# An antibody Fv against an EF-hand protein from Digenea

The target was an EF-hand domain-containing protein from Digenea, the parasitic flukes; the sequence used may represent just one domain.

Target sequence: MENPFRDAFYAYAKTRRGLVTLNYEMIEAMLTRAGLFTPPAFNESVFQREFKRAYGNTESKERDFQDFTDVCKKVISPCLAKARNISPDEAFKIIQEELIAKQPKSASERIIK

The binder was an antibody Fv with a heavy chain (HC) and a light chain (LC), each numbered sequentially. Below, residues without a chain label belong to the target.

Starting design: VH: QVQLTESGPGLVAPSQSLSITCTVSGFDLEDYNVHWVRQPPGKGLEWLVVIYDDDDKYYNSALKSRLSISKDNSKSQVFLKMNSLQTDDTAMYYCARLRSGRYWGQGTTLTVSS VL: DIELTQSPATLSVTPGDSVSLSCRASQSIILLLHWYQQKSHESPRLLIKYLEARESGIPSRFSGSGSGTDFTLSINSVETEDFGMYFCQQREDDPLTFGGGTKLEIK

Computed backbone of the complex, before any changes:
Amino acid sequence: MENPFRDAFYAYAKTRRGLVTLNYEMIEAMLTRAGLFTPPAFNESVFQREFKRAYGNTESKERDFQDFTDVCKKVISPCLAKARNISPDEAFKIIQEELIAKQPKSASERIIK
Amino acid sequence: QVQLTESGPGLVAPSQSLSITCTVSGFDLEDYNVHWVRQPPGKGLEWLVVIYDDDDKYYNSALKSRLSISKDNSKSQVFLKMNSLQTDDTAMYYCARLRSGRYWGQGTTLTVSS
Amino acid sequence: DIELTQSPATLSVTPGDSVSLSCRASQSIILLLHWYQQKSHESPRLLIKYLEARESGIPSRFSGSGSGTDFTLSINSVETEDFGMYFCQQREDDPLTFGGGTKLEIK
């Protein structure tokens, strides 16, 4: 029932036609806010390149929580793991912790729930 | 390295049409949206139009009847046209990439004067 | 459309003063608001992205803050190269929009 990582996603996402989604630009903003980029090995250019490798030209696609989690696991975790010399599983844990910790407080209101 | 460069006519008479070209390098137009923004002398920035990576388009609603945008991906060029120019269309015109970095061209000046 | 209202329109200061520039949005903005500097005869220069993150190469005297509809660009100890125009810009909702700008000028 309780899922702090999903609640953090909802703090950044918008409701569109009954669906709670966000796109690439908001994900890049989330990584920036959470301090997850680790230059030079993991910056905006690296993220865009690796995102494009995994998903093609789908930056405008609106993504729900499951799709966002897939981006975290397939793109962000490997990039962060490489940049910080840690395992992908440890990287994914850090991503969750930082996104939860750094979420916008007012935007996490119960109206999304 | 990402660059955008505008080229246009400089001086145009009222009621005529503006045609300006944005030439890009350091990225593919199939991967990024390109925006046009103008700035009248001594005033603020006004967004005009975006052409998306997939060729979709979205126009400033107040100007939509006078604007058109197109691109040629193979030439790395974006084309802006504006019809029925008036003196208050006098401005610096910029093209810009506003995602994954924020890159602006140097701008091209349009003067609409009889 | 999200309207951005900047105040004051002009701010006259002496180098060394600290200042705050206001940007107010007509609708709530979660994260996609940026601050630009523009000097005479130049294109806009990104200072702050995503509310609070300084762009690479921007001095630490620049900072962004705010949430909801109220946002602030702060400049601690203004330097002579800081005089010029400052704009906020949003991409939270289409169409993207700019504030009307604040002119920072020498007193």

The site centred on a helical stretch bearing the acids E25 and E28 beside M26, A29, M30 and T32. Around it lay Y12, the basic K14 and R16, a polar helical segment with E44, Q48 and K52, and a loop from N57 to S60. All structures and binding outcomes were predictions, untested by experiment. A script made each candidate by editing the best design so far, called the working design.

## CDR-H1 and the light-chain patch

With HC Y32R, the binder was expected to bind about as tightly as the starting design. The CDR-H1 tyrosine had lain against Q48 and hydrogen-bonded to it; arginine kept only the bond. Elsewhere HC R99 gained a salt bridge to E59, and HC S100 lost its hydrogen bond to E28. The ring appeared replaceable, and the working design stayed unchanged.

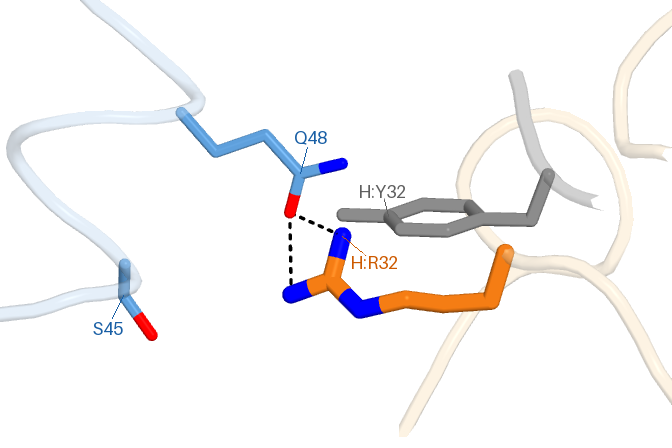
HC Y32R near S45 and Q48, with the old side chain in gray, the new in orange and target residues in blue. In every panel, a dashed line is a polar contact in that particular model; the description keeps to bonds found in a majority of the models.

The candidate combining LC I30Y and LC Y50Q showed far weaker predicted binding and was dropped. The CDR-L1 isoleucine had nestled against Y12, K14 and M26, while the CDR-L2 tyrosine had covered A29 and T32 and hydrogen-bonded to E28. No reliable complex emerged, so blame could not be divided between added bulk at one position and a lost ring at the other.

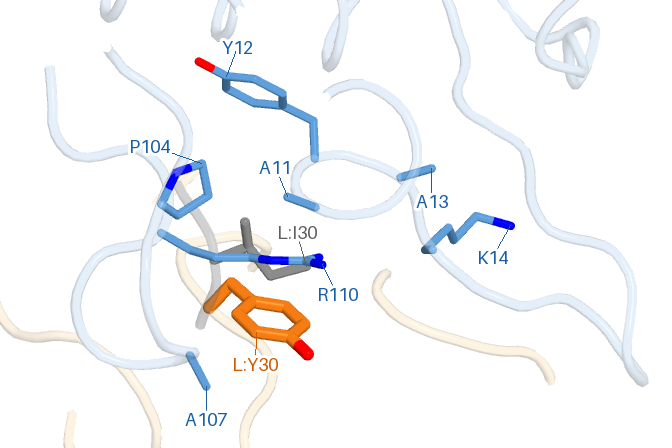
LC I30Y beside Y12, K14 and P104.

HC D31A had little consequence for modelled complex formation and was not retained. The aspartate had rested on K52 and formed a salt bridge with it, whereas alanine bonded to Q48 through its backbone. HC R99 again gained E59, and HC S100 lost E28. The K52 ion pair seemed dispensable, as solvent-exposed pairs often are.

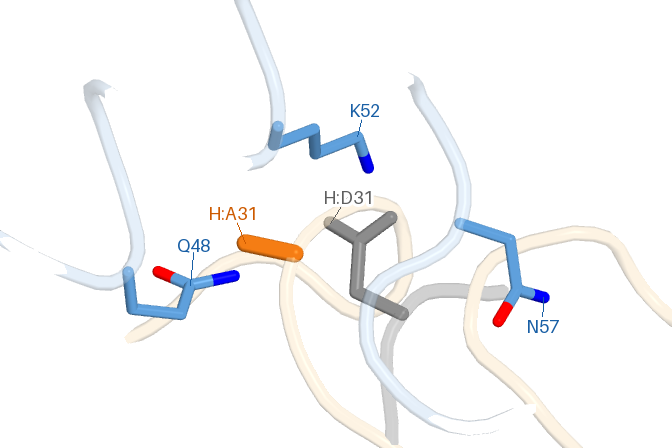
HC D31A near Q48, K52 and N57.

With LC L32N, the binder was expected to bind far less tightly, and leucine stayed. That CDR-L1 side chain had pressed against E25 and M26; the variant could not be placed on the target with confidence. Asparagine is similar in size but polar, which suggested that this spot needed a hydrocarbon surface.

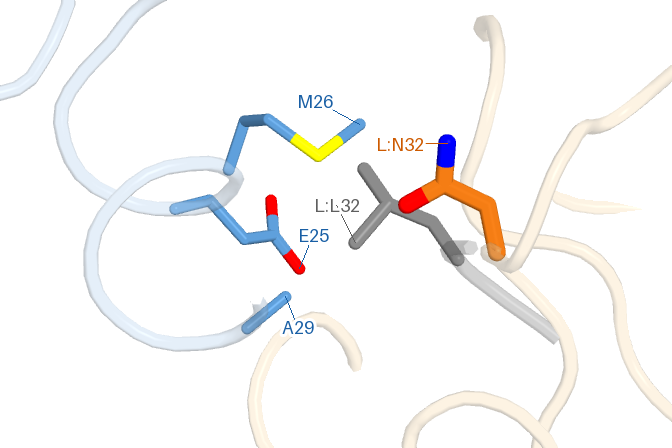
LC L32N, laid onto the earlier design's pose, with E25, M26 and A29.

## CDR-H3 and the flanking loops

The HC G101E candidate showed predicted binding on par with the working design and was set aside. The CDR-H3 glycine had hydrogen-bonded to E44 through its backbone, while glutamate made no lasting contact. Neither that bond nor the absence of a side chain appeared essential.

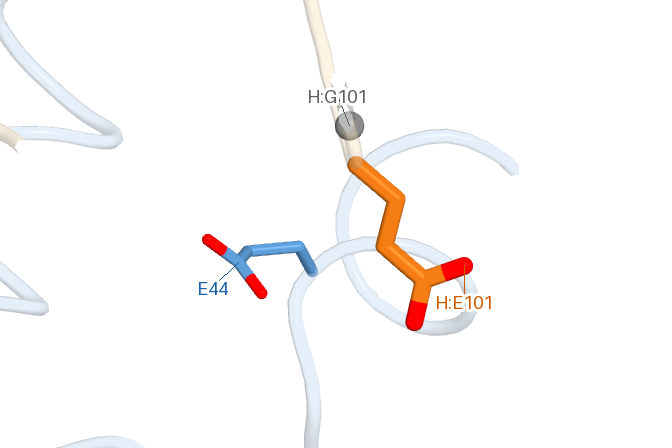
HC G101E near E44.

HC Y32S together with LC I30K brought a large loss in modelled binding, and both were discarded. The edits removed the ring on Q48 and put a charge where isoleucine had met Y12, K14 and M26. No dependable binding geometry was found. Lysine plausibly suited that largely nonpolar niche poorly, especially beside K14, but neither edit was tested alone.

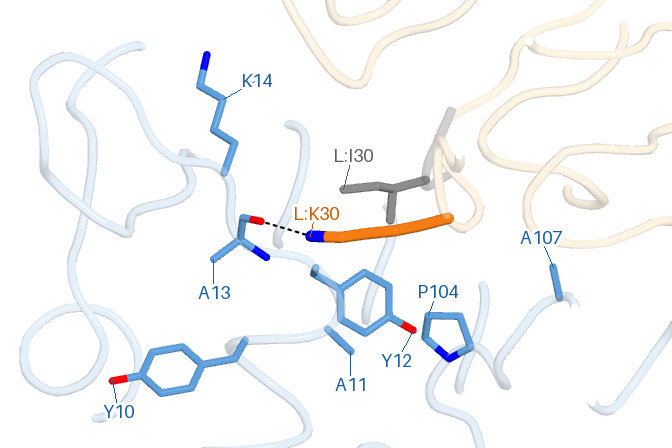
LC I30K among Y12, K14 and P104.

With HC L98I and HC R102Y, the binder was expected to bind just as tightly, and neither edit was kept. Both original CDR-H3 residues had only grazed E25. Isoleucine still did, tyrosine held no stable contact, and HC R99 picked up the E59 salt bridge. There had apparently been little to lose in this pose.

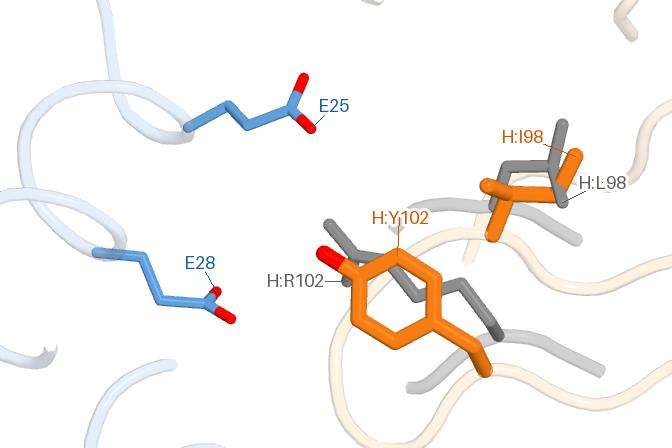
HC L98I and HC R102Y near E25 and E28.

The candidate carrying HC E30T and HC G101R showed stronger predicted binding and became the working design. In CDR-H1, glutamate had brushed N57, and threonine brushed both N57 and K52. Arginine gave up the glycine's backbone bond and only skimmed E44. These contacts did not explain the gain. Removing an acid and adding a base may have suited the acid-rich site, but neither edit could be credited separately.

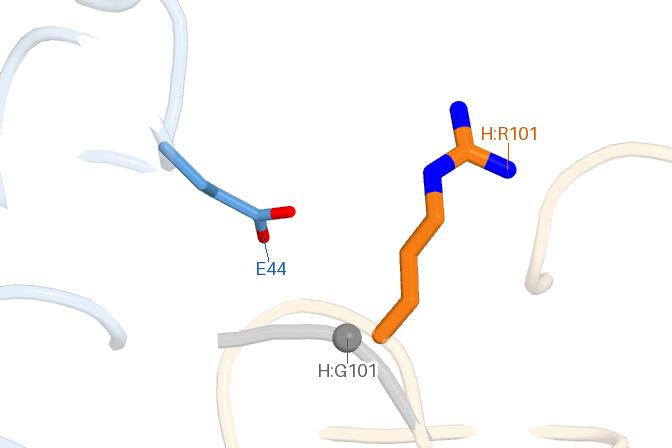
HC G101R near E44.

## The light chain over the central helix

LC Y50I with LC D93W caused a large drop in modelled binding, and the pair was rejected. Isoleucine still covered A29 and T32 but lacked the tyrosine's contact with E25 and hydrogen bond to E28. In CDR-L3, tryptophan leaned on K14 where aspartate had formed a salt bridge. HC R102 also lost a salt bridge it had by then made with E25, and LC I30 slipped off K14 and M26. The disturbance thus spread beyond the edited positions.

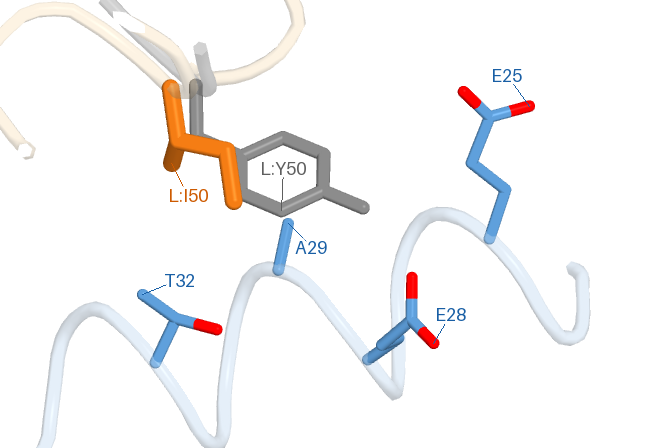
LC Y50I over E25, E28, A29 and T32.

With LC Y50E alone, the binder was expected to bind far less tightly, so tyrosine remained. Glutamate touched only A29, giving up E25, T32 and the hydrogen bond to E28, and it brought negative charge toward two acids. Tyrosine probably fitted because it offered both a broad face and a hydrogen-bond donor, a combination that glutamine, isoleucine and glutamate all lacked.

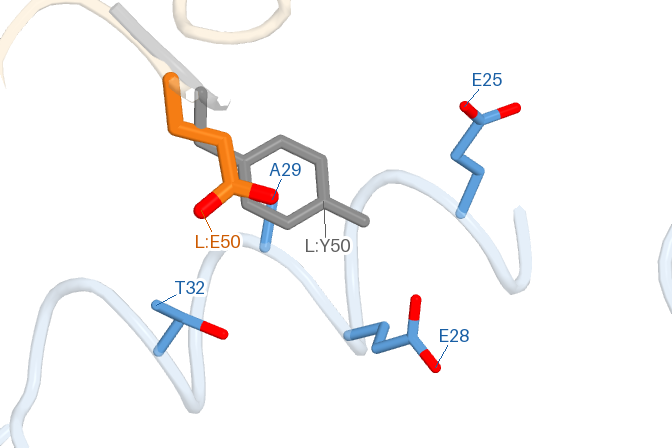
LC Y50E over E25, E28, A29 and T32.

## Around the N57–S60 loop

The HC T30D candidate showed predicted binding level with the working design and was not adopted. Threonine's glancing contacts with K52 and N57 gave way to a backbone hydrogen bond to K52. An acid could return here without evident cost, suggesting a tolerant position.

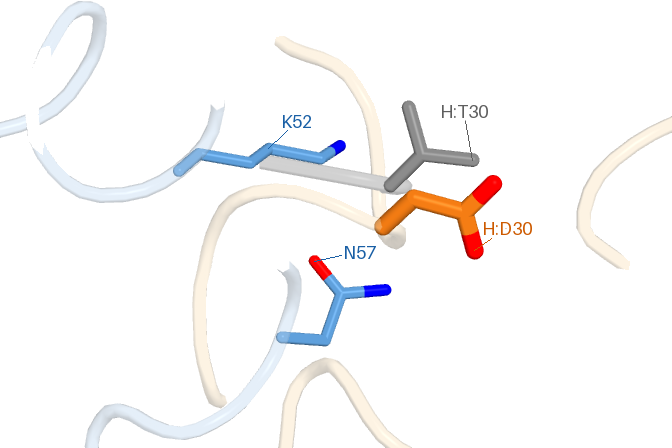
HC T30D near K52 and N57.

HC D53E combined with LC A53D produced a large loss in modelled binding, and neither was carried forward. The CDR-H2 aspartate had already sat near the like-charged E59; glutamate remained near it and also met N57. In CDR-L2, aspartate pressed on T32, which alanine had scarcely reached. Charge repulsion or the cost of burying a carboxylate may have outweighed the new packing, though the edits were not separated.

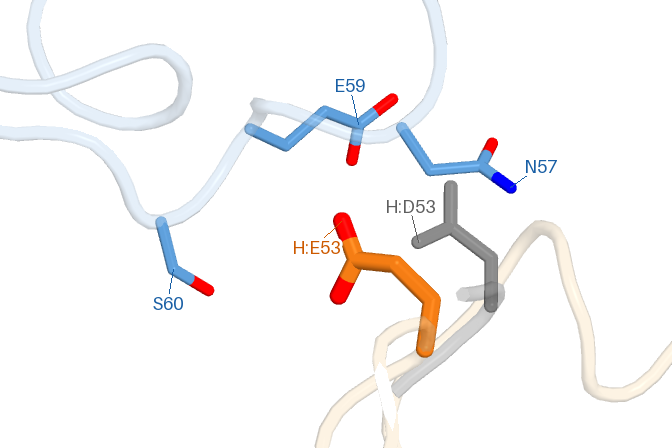
HC D53E beside N57, E59 and S60.

With HC Y52K, the binder was expected to bind more tightly, and this became the working design. The CDR-H2 tyrosine had rested against S60, which lysine hardly reached. Direct contacts therefore did not account for the gain. A positive charge near E59, or more room for the loop, might have helped.

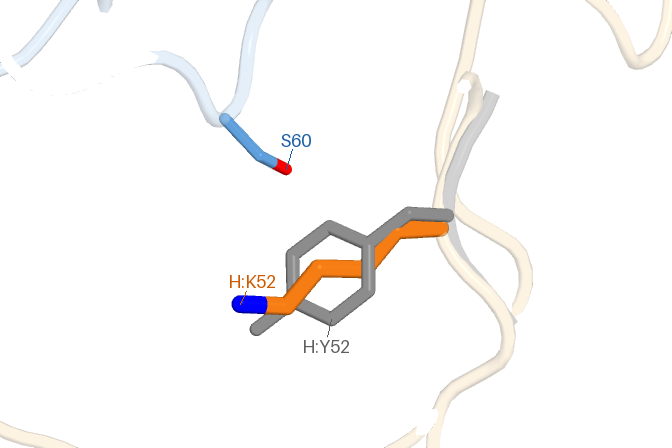
HC Y52K near S60, with the old binder laid onto the new pose.

## CDR-L3 beside K14 and E25

The LC D93E candidate showed predicted binding comparable to the working design, and aspartate was kept. Both acids formed a salt bridge with K14, whose flexible side chain presumably accommodated the extra length.

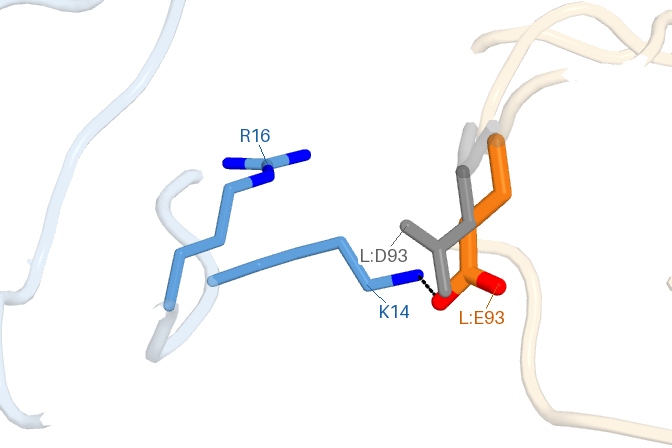
LC D93E near K14 and R16.

LC R91S brought a gain in modelled binding and entered the working design. Arginine had lain along E25 and formed a salt bridge with it; serine made a hydrogen bond instead. HC R99 left Y24 and exchanged its salt bridge to E59 for one to E25. HC S100 gained a backbone hydrogen bond to E25, and HC T30 gained one to N57. The smaller residue probably made room for CDR-H3 to engage E25, so the acid kept a charged partner.

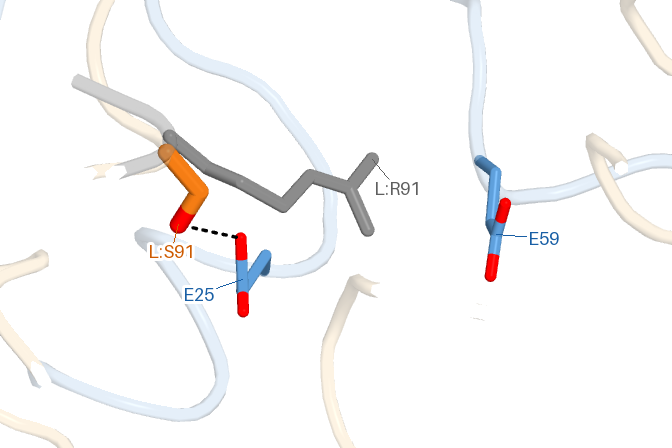
LC R91S with E25 and E59.

## What the target wants from a binder

The best design overall carried HC E30T, HC Y52K, HC G101R and LC R91S. Its interface was modelled with confidence, and its predicted binding was far stronger than that of the starting design.

Final design: VH: QVQLTESGPGLVAPSQSLSITCTVSGFDLTDYNVHWVRQPPGKGLEWLVVIKDDDDKYYNSALKSRLSISKDNSKSQVFLKMNSLQTDDTAMYYCARLRSRRYWGQGTTLTVSS VL: DIELTQSPATLSVTPGDSVSLSCRASQSIILLLHWYQQKSHESPRLLIKYLEARESGIPSRFSGSGSGTDFTLSINSVETEDFGMYFCQQSEDDPLTFGGGTKLEIK

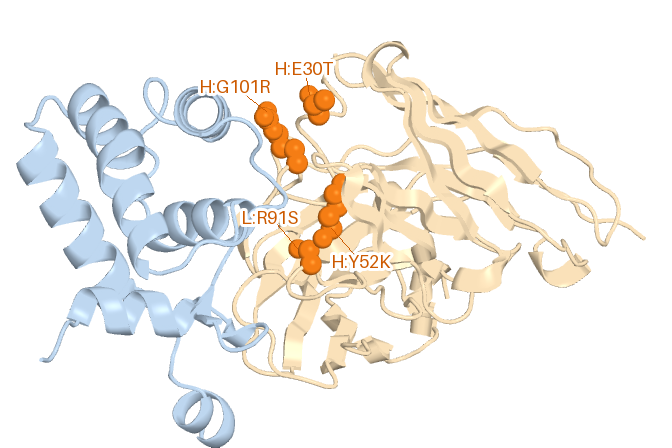
The final complex, with the target in pale blue, the binder in pale orange and side chains that differ from the start as orange spheres.

The predictions favored a nonpolar light-chain patch over Y12, M26 and A29. Single edits most clearly supported leucine at LC 32 and tyrosine at LC 50, its hydroxyl reaching E28. Evidence for LC I30 came only from paired edits, and LC L31, though broadly in contact, was never varied.

Around that patch, the models favored complementary polar groups. E25 was best served by a small hydrogen-bonding residue at LC 91, with HC R99 and HC R102 supplying positive charge. LC E92 and LC D93 faced K14 and R16, and either acid sufficed at LC 93. Lysine was preferred to tyrosine at HC 52, while HC 30, 31, 32 and 101 tolerated the single edits tried.

The predictions argued against making the nonpolar patch polar or replacing LC Y50 and, less certainly, against lengthening the acid beside E59 or adding one against T32.